# Replacements in a nanobody against a Fodinibius HPt domain

The target, from an HPt domain-containing protein of Fodinibius: MTDLSYLREIAMGDDSIVIEATEAFLENTPATIENIQKYYKDGEWQKLYKQAHKIKPNLKYMGMERAHELILDIEEQANTGKISDDLGDKISEFCSLNKQALKELSDKIEALKA

The starting binder, a nanobody (VHH): EVQLQASGGGLVQPGGSLRLSCAASGITISNAIMSWYRQAPGKQREVVATINRLGNTLYQDSVEGRFTISRDMAKNTVYLQMNSLKPEDTAVYFCNATLTSRGTEEYWGQGTQVTVSS

In silico complex, binder last:
Amino acid sequence: MTDLSYLREIAMGDDSIVIEATEAFLENTPATIENIQKYYKDGEWQKLYKQAHKIKPNLKYMGMERAHELILDIEEQANTGKISDDLGDKISEFCSLNKQALKELSDKIEALKA
Amino acid sequence: EVQLQASGGGLVQPGGSLRLSCAASGITISNAIMSWYRQAPGKQREVVATINRLGNTLYQDSVEGRFTISRDMAKNTVYLQMNSLKPEDTAVYFCNATLTSRGTEEYWGQGTQVTVSS
């Protein structure tokens, strides 16, 4: 459910871009999804917005289409403060997809560096 | 603070040319993937041209052969040379900087209007 083909396409032979972006995703994403859950629970909509906005391009470059769709909606709701009844479910799905992605990308990065 | 200042848009007849400029501050463009995007009324913003840190380029099929992305490292500026312009190229054009060193970070410039009309 991750796909590095777009990232490789824009890297255009600069393999360090693919490795660098993937390593940074692996390092930063656990804290980001924890913060998203916390800010949603605490009603900190502007902080939620900032986290969503920050991770959004990462999801695009890791090819995580469903997670990207979810974060666009999360970002929009956080930005306006108009929170749907099912936002919590969307955040739960988003976090689950990112946890799966972390496992997949850990395997892929080892292969890329081999 | 990262700032991208896009300029060079205007009104041009079909078949004409324009050169867009994107002056960057707060980043060094050699450390970023630089792109031009465009957004026509009622349409989604779409990537038009990209130049990576090595200077390699990638173009949307509809503009390949007509548009050229380039960089001036001394001026920290990215250009989009647009030749053989068509009415379909009418859009607001935006420059984008993407950095990958601490996760993917994107920065956007203000748009510059390009209008191709007789």

The site combined target helices with a loop running from M12 to D14. The binder's CDR1 and CDR2 met this loop and nearby target I10 and I17, while CDR3 lay against target E20, A21, P57, N58, K60 and Y61. Numbering is sequential along each chain and follows no antibody scheme.

All structures and outcomes here were computed rather than measured, so they are informed guesses. Each trial was built on and compared with the reference, the best design up to that point.

## Trial 1: N52F

N52 in CDR2 hydrogen-bonded to the backbone of target A11 and M12 and rested against M12. N52F was predicted to bind more weakly than the reference and was dropped. It had no reliable pose, but phenylalanine cannot make those hydrogen bonds, a plausible cost.

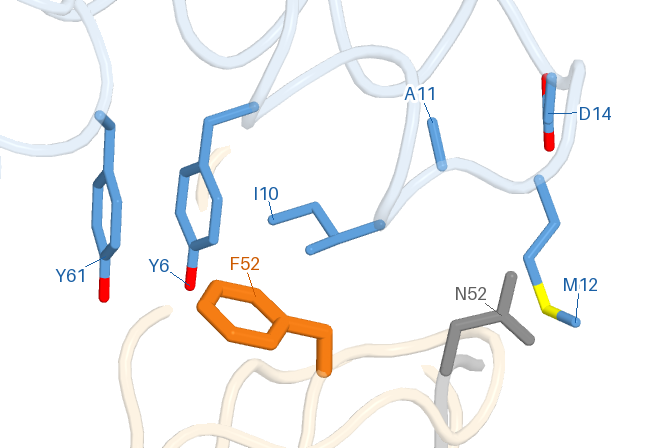
N52F, with the old side chain gray, the new one orange, and target residues including A11, M12 and D14 blue. Here and below, any dashes link polar atoms that lie close in one sampled model; only those that persist from model to model count as bonds in the text.

## Trial 2: I33W

I33 in CDR1 lay against target I10 and I17. I33W was modelled as affinity-reducing and was discarded. Its placement was uncertain; the indole may have been too bulky for the space between these aliphatic side chains.

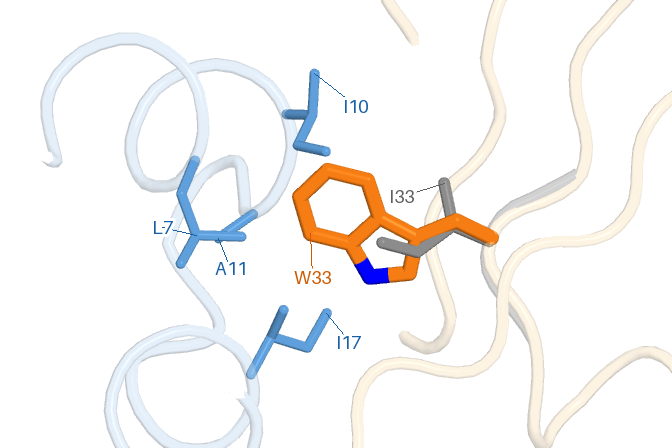
I33W laid onto the reference pose, near target I10 and I17.

## Trial 3: N52Y

Tyrosine replaced N52, the CDR2 amide bonded to the target's A11 and M12 backbone. The resulting binder was expected to grip less firmly and was not kept. No dependable pose emerged. As with phenylalanine, a large ring probably substituted poorly for a compact amide.

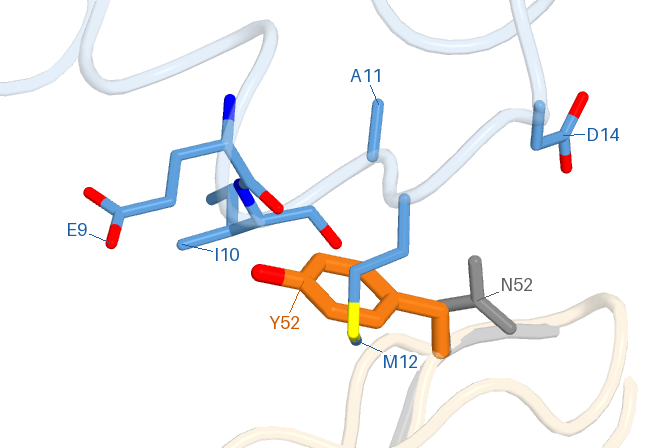
N52Y laid onto the reference pose, near target A11 and M12.

## Trial 4: N52G and T100G

N52 held the target backbone at A11 and M12, while T100 in CDR3 hydrogen-bonded to target E20 and touched A21. The paired glycines were predicted to be detrimental to binding and were dropped. The pose was unresolved. Lost polar contacts or added flexibility at either position could explain the result.

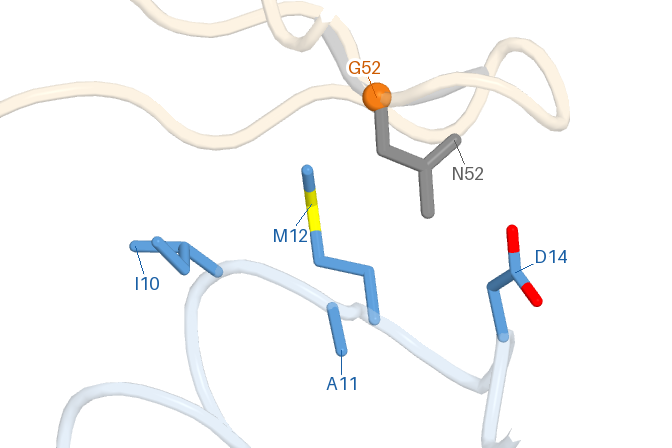
N52G laid onto the reference pose, near target A11, M12 and D14.

## Trial 5: N56I and R102F

N56 in CDR2 touched target M12 and bonded to its backbone; R102 in CDR3 only grazed target A24 and N28. Weaker binding was predicted, so the reference stood. With no trustworthy pose, losing the amide's hydrogen bond was only one possible cause.

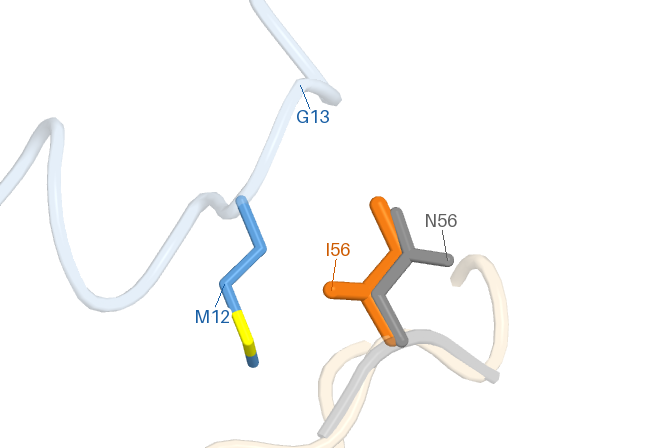
N56I laid onto the reference pose, beside target M12 and G13.

## Trial 6: G103F and T104V

In CDR3, G103 skimmed target A24, N28 and N58, while T104 touched target N58 and Y61 and bonded to N58 through its own backbone. The pair was computed to be roughly affinity-neutral and was not adopted.

F103 spread across target A24, F25, N28, K54, I55 and N58. V104 kept threonine's contacts and added target A21. These extra contacts did not explain the unchanged outcome.

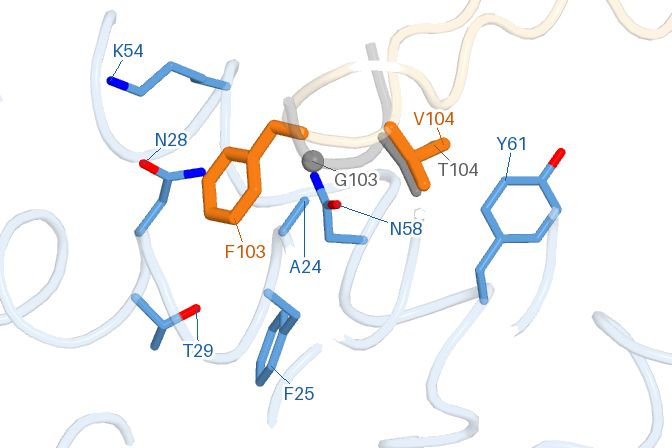
G103F and T104V among target A24, F25, N28, K54, N58 and Y61.

## Trial 7: L58F and S101L

The binder's L58, in CDR2, rested on target E9 and M12, and S101 in CDR3 brushed target E20. This variant was expected to hold the target less firmly and was set aside. It could not be placed reliably, so contacts offered no explanation.

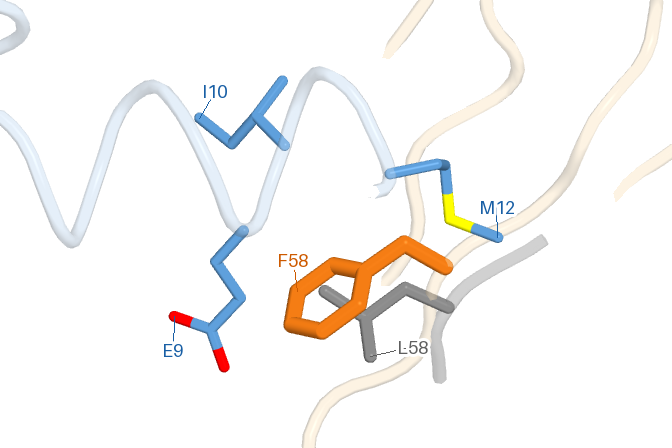
L58F beside target E9, I10 and M12.

## Trial 8: T104I

T104 in CDR3 lay against target N58 and Y61, its backbone bonded to N58. T104I was predicted to be highly beneficial for binding and became the reference.

I104 retained those contacts and reached target A21 and P57, while the binder's S101 gained a backbone hydrogen bond to target E20. A larger nonpolar side chain probably filled this patch better, and the bond to target N58 had never needed threonine's hydroxyl.

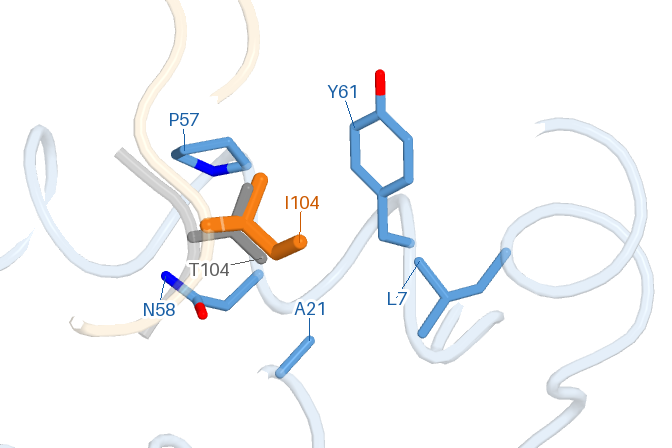
T104I among target A21, P57, N58 and Y61.

## Trial 9: I33N and N56D

I33 in CDR1 touched target I10 and I17, and N56 in CDR2 bonded to the target's M12 backbone. The variant was predicted to bind more weakly and was dropped.

N33 touched target I10 and bonded to its backbone but lost I17; D56 scarcely reached target M12. Binder Y37 gained a bond to target Y6, but binder N52 lost its bond to target A11, and R53 its links to target D14 and S16. Reduced nonpolar packing or a negative charge near target D14 may have loosened CDR2.

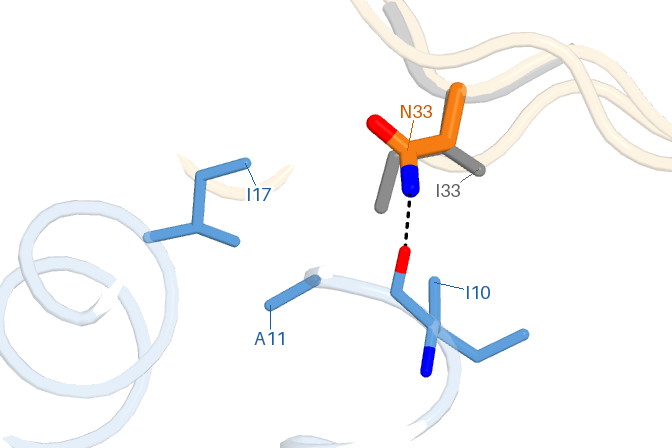
I33N beside target I10, A11 and I17.

## Trial 10: T57I and E106I

T57 in CDR2 hardly met target M12. E106 in CDR3 formed a salt bridge with target K60, hydrogen-bonded to Y61 and touched P57 and Y61. The pair was modelled as strongly affinity-reducing and was rejected. No reliable pose emerged; removing the carboxylate was the likelier cause, though it was not tested alone.

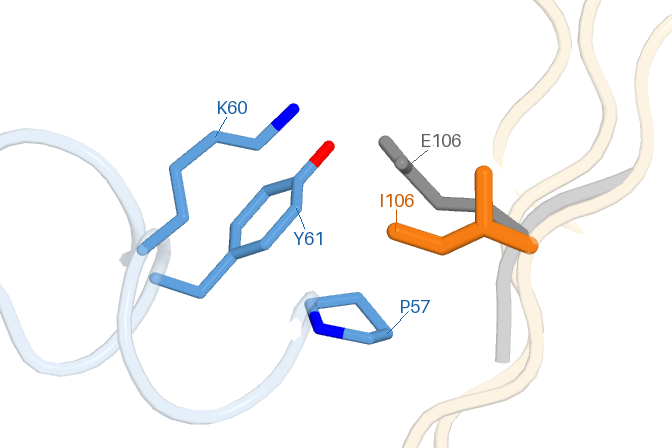
E106I laid onto the reference pose, near target P57, K60 and Y61.

## Trial 11: T98M and S101R

In CDR3, T98 touched target Y61, and the S101 backbone bonded to target E20. The replacements yielded a binder expected to grip far more firmly, and both entered the reference.

M98 still touched target Y61, while R101 had no steady partner. The pose shifted: framework V47 met target M12, and N52 traded its bond to target A11 for one to D14 and packing against I17. Binder I33 and T50 lost their packing against target I10 and M12, respectively. The gain may have come from this reseating, but neither replacement could be credited alone.

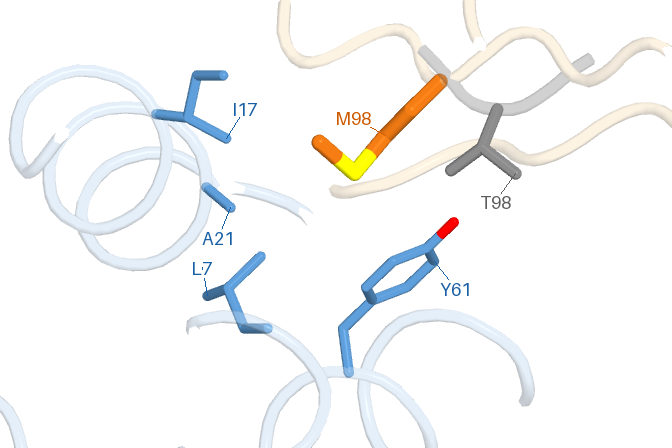
T98M among target L7, I17, A21 and Y61.

## Trial 12: N56R and L58K

In CDR2, N56 now lacked a steady contact, and L58 touched target M12 and D14. The pair was predicted to benefit binding and was carried forward.

R56 lay against target D14, K58 kept leucine's partners, and N52 gained a bond to target S16. Positive charge plausibly suited the acidic loop, although neither new residue formed a salt bridge.

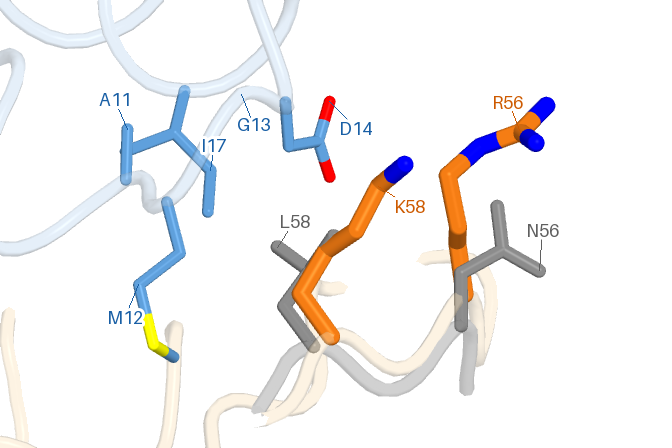
N56R and L58K near target M12, G13 and D14.

## Trial 13: I104N and E105K

In CDR3, I104 touched target A21, N58 and Y61, while E105 grazed target P57. Much weaker binding was predicted, and the reference stood.

N104 kept those neighbours and hydrogen-bonded to target N58 and the A21 backbone; K105 found no steady partner. Binder R53 and E106 lost packing against target E20 and Y61, respectively. The bonds may not have repaid the cost of burying a polar amide, though the charge reversal could also have contributed.

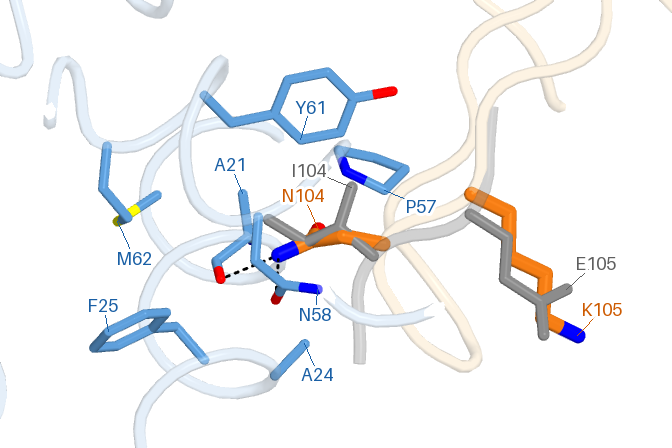
I104N and E105K near target A21, P57, N58 and Y61.

## Trial 14: M98I and I104T

M98 and I104 in CDR3 both touched target A21 and Y61, with I104 also against N58. The combination was computed to reduce affinity sharply and was discarded.

Both new residues kept target Y61, and T104 touched target P57 and N58, but neither reached A21. Binder N52 also lost its bond to target S16. Shorter side chains probably left the nonpolar patch underfilled.

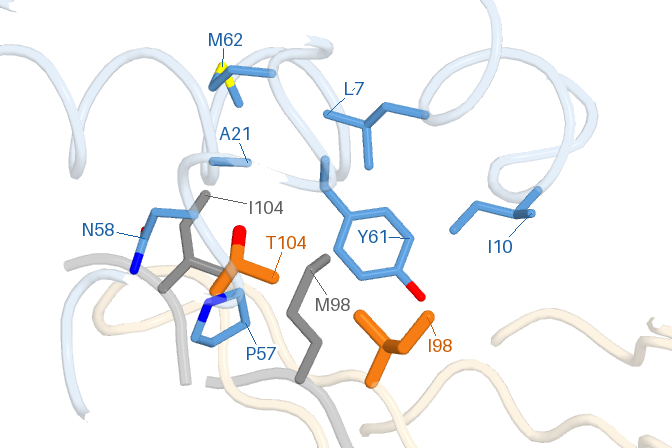
M98I and I104T near target A21, P57, N58 and Y61.

## Trial 15: T100S and G103D

In CDR3, T100 bonded to target E20 and touched E20 and A24, while G103 skimmed target A24, N28 and N58. This binder was expected to grip far less firmly and was not kept.

D103 bonded to target N28 and formed a salt bridge with K54, but S100 lost the bond to target E20. The pose shifted, breaking the bonds from N52 to target D14 and S16. These losses apparently outweighed the new ion pair.

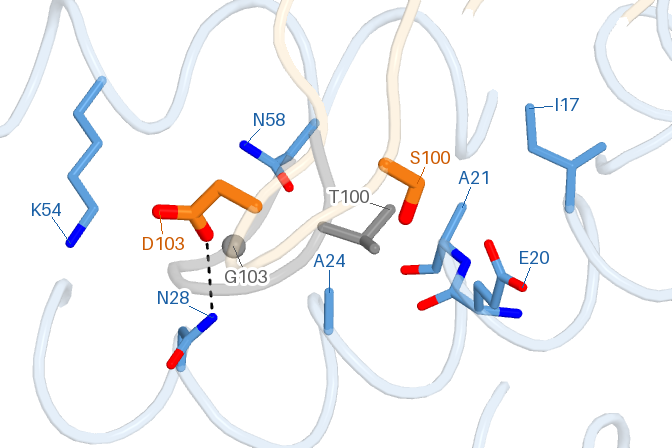
T100S and G103D near target E20, A24, N28 and K54.

## Trial 16: T50S and M98W

T50 in CDR2 bonded to the target's I10 backbone, and M98 in CDR3 touched target A21 and Y61. The pair was predicted to be very detrimental to binding and was dropped.

S50 merely brushed target M12. W98 reached target L7, I10, I17 and Y61 but left A21, and N52 lost its bonds to target D14 and S16. Either the bulky indole or the missing backbone bond may have unsettled CDR2.

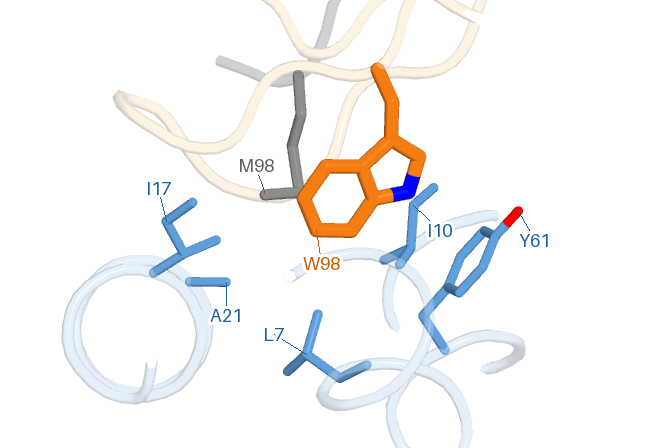
M98W among target L7, I10, I17, A21 and Y61.

## Trial 17: G103Y and I104V

G103 lightly met target A24, N28 and N58, and its CDR3 neighbour I104 rested on target A21, N58 and Y61. Far weaker binding was predicted, leaving the reference unchanged.

Y103 covered the same surface as F103 had and bonded to target T29. V104 kept isoleucine's partners and added target P57. However, N52 lost target S16 and I17, and R53 its packing on target E20, suggesting that CDR3 gained contacts at the expense of CDR2.

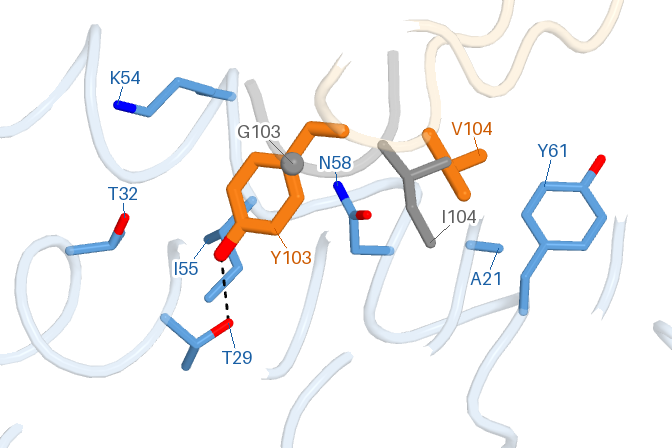
G103Y and I104V near target A21, T29, K54, N58 and Y61.

## Trial 18: K58R

K58 in CDR2 touched target M12 and D14. K58R was modelled as about affinity-neutral and was not adopted. R58 kept both partners, and framework V47 gained contact with target E9. The two long cationic side chains seemed interchangeable here.

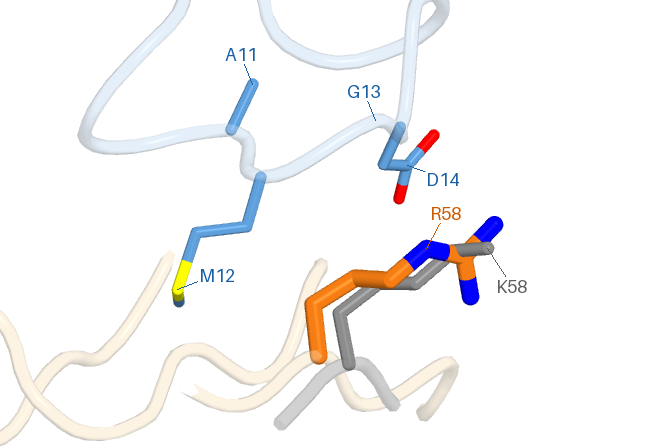
K58R beside target M12, G13 and D14.

## Trial 19: N96S and T100I

In CDR3, N96 grazed target Y61, while T100 bonded to target E20 and touched A24. The variant was expected to grip less firmly and was dropped.

S96 had no steady contact, and I100 touched target I17, E20 and A21 without the hydrogen bond. The pose shifted, returning N52 from target D14 and S16 to A11. Serine at position 100 had accompanied a similar shift, so threonine's hydroxyl and methyl may both have mattered.

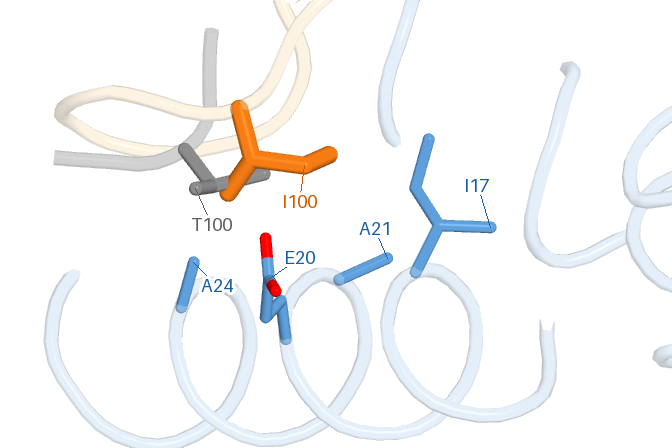
T100I among target I17, E20, A21 and A24.

## The final design

The best design came from trial 12 and carried N56R, L58K, T98M, S101R and T104I. It was predicted to bind far better than the start, with a confidently modelled interface.

Its sequence: EVQLQASGGGLVQPGGSLRLSCAASGITISNAIMSWYRQAPGKQREVVATINRLGRTKYQDSVEGRFTISRDMAKNTVYLQMNSLKPEDTAVYFCNAMLTRRGIEEYWGQGTQVTVSS

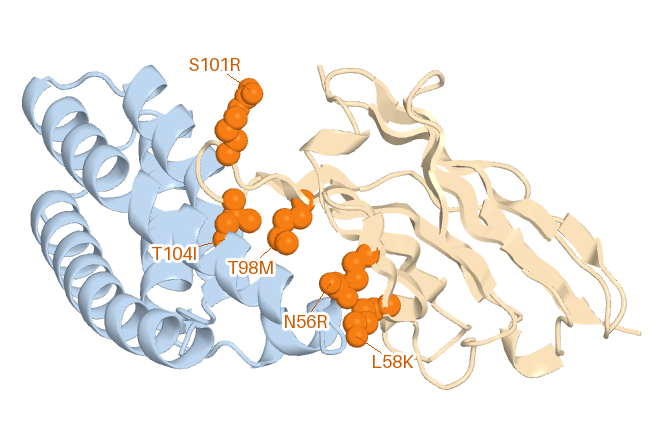
The final complex, with the target pale blue, the binder pale orange and side chains that differ from the start as orange spheres.

## What this target wants from a binder

The predictions favored medium-sized nonpolar side chains over target A21 and Y61: isoleucine at binder position 104, the only gain isolated to one replacement, and methionine at 98, which arrived with R101. Around these, they favored binder T100 bonded to target E20 and binder E106 paired with target K60.

Toward the target loop, they favored aliphatic I33 against target I17, compact polar T50 and N52 for hydrogen bonds, and long cationic side chains at binder positions 56 and 58 near target D14. Binder R53 supplied a salt bridge to target E20, while framework Y37 and V47 covered target I10 and M12.

The predictions argued against large aromatics at binder positions 33 and 52. Less directly, because the replacements were paired, they disfavored smaller or polar residues at 104, isoleucine or tryptophan at 98, and giving up T100 or E106. No variant with a side chain at 103 improved predicted binding, despite the added contacts.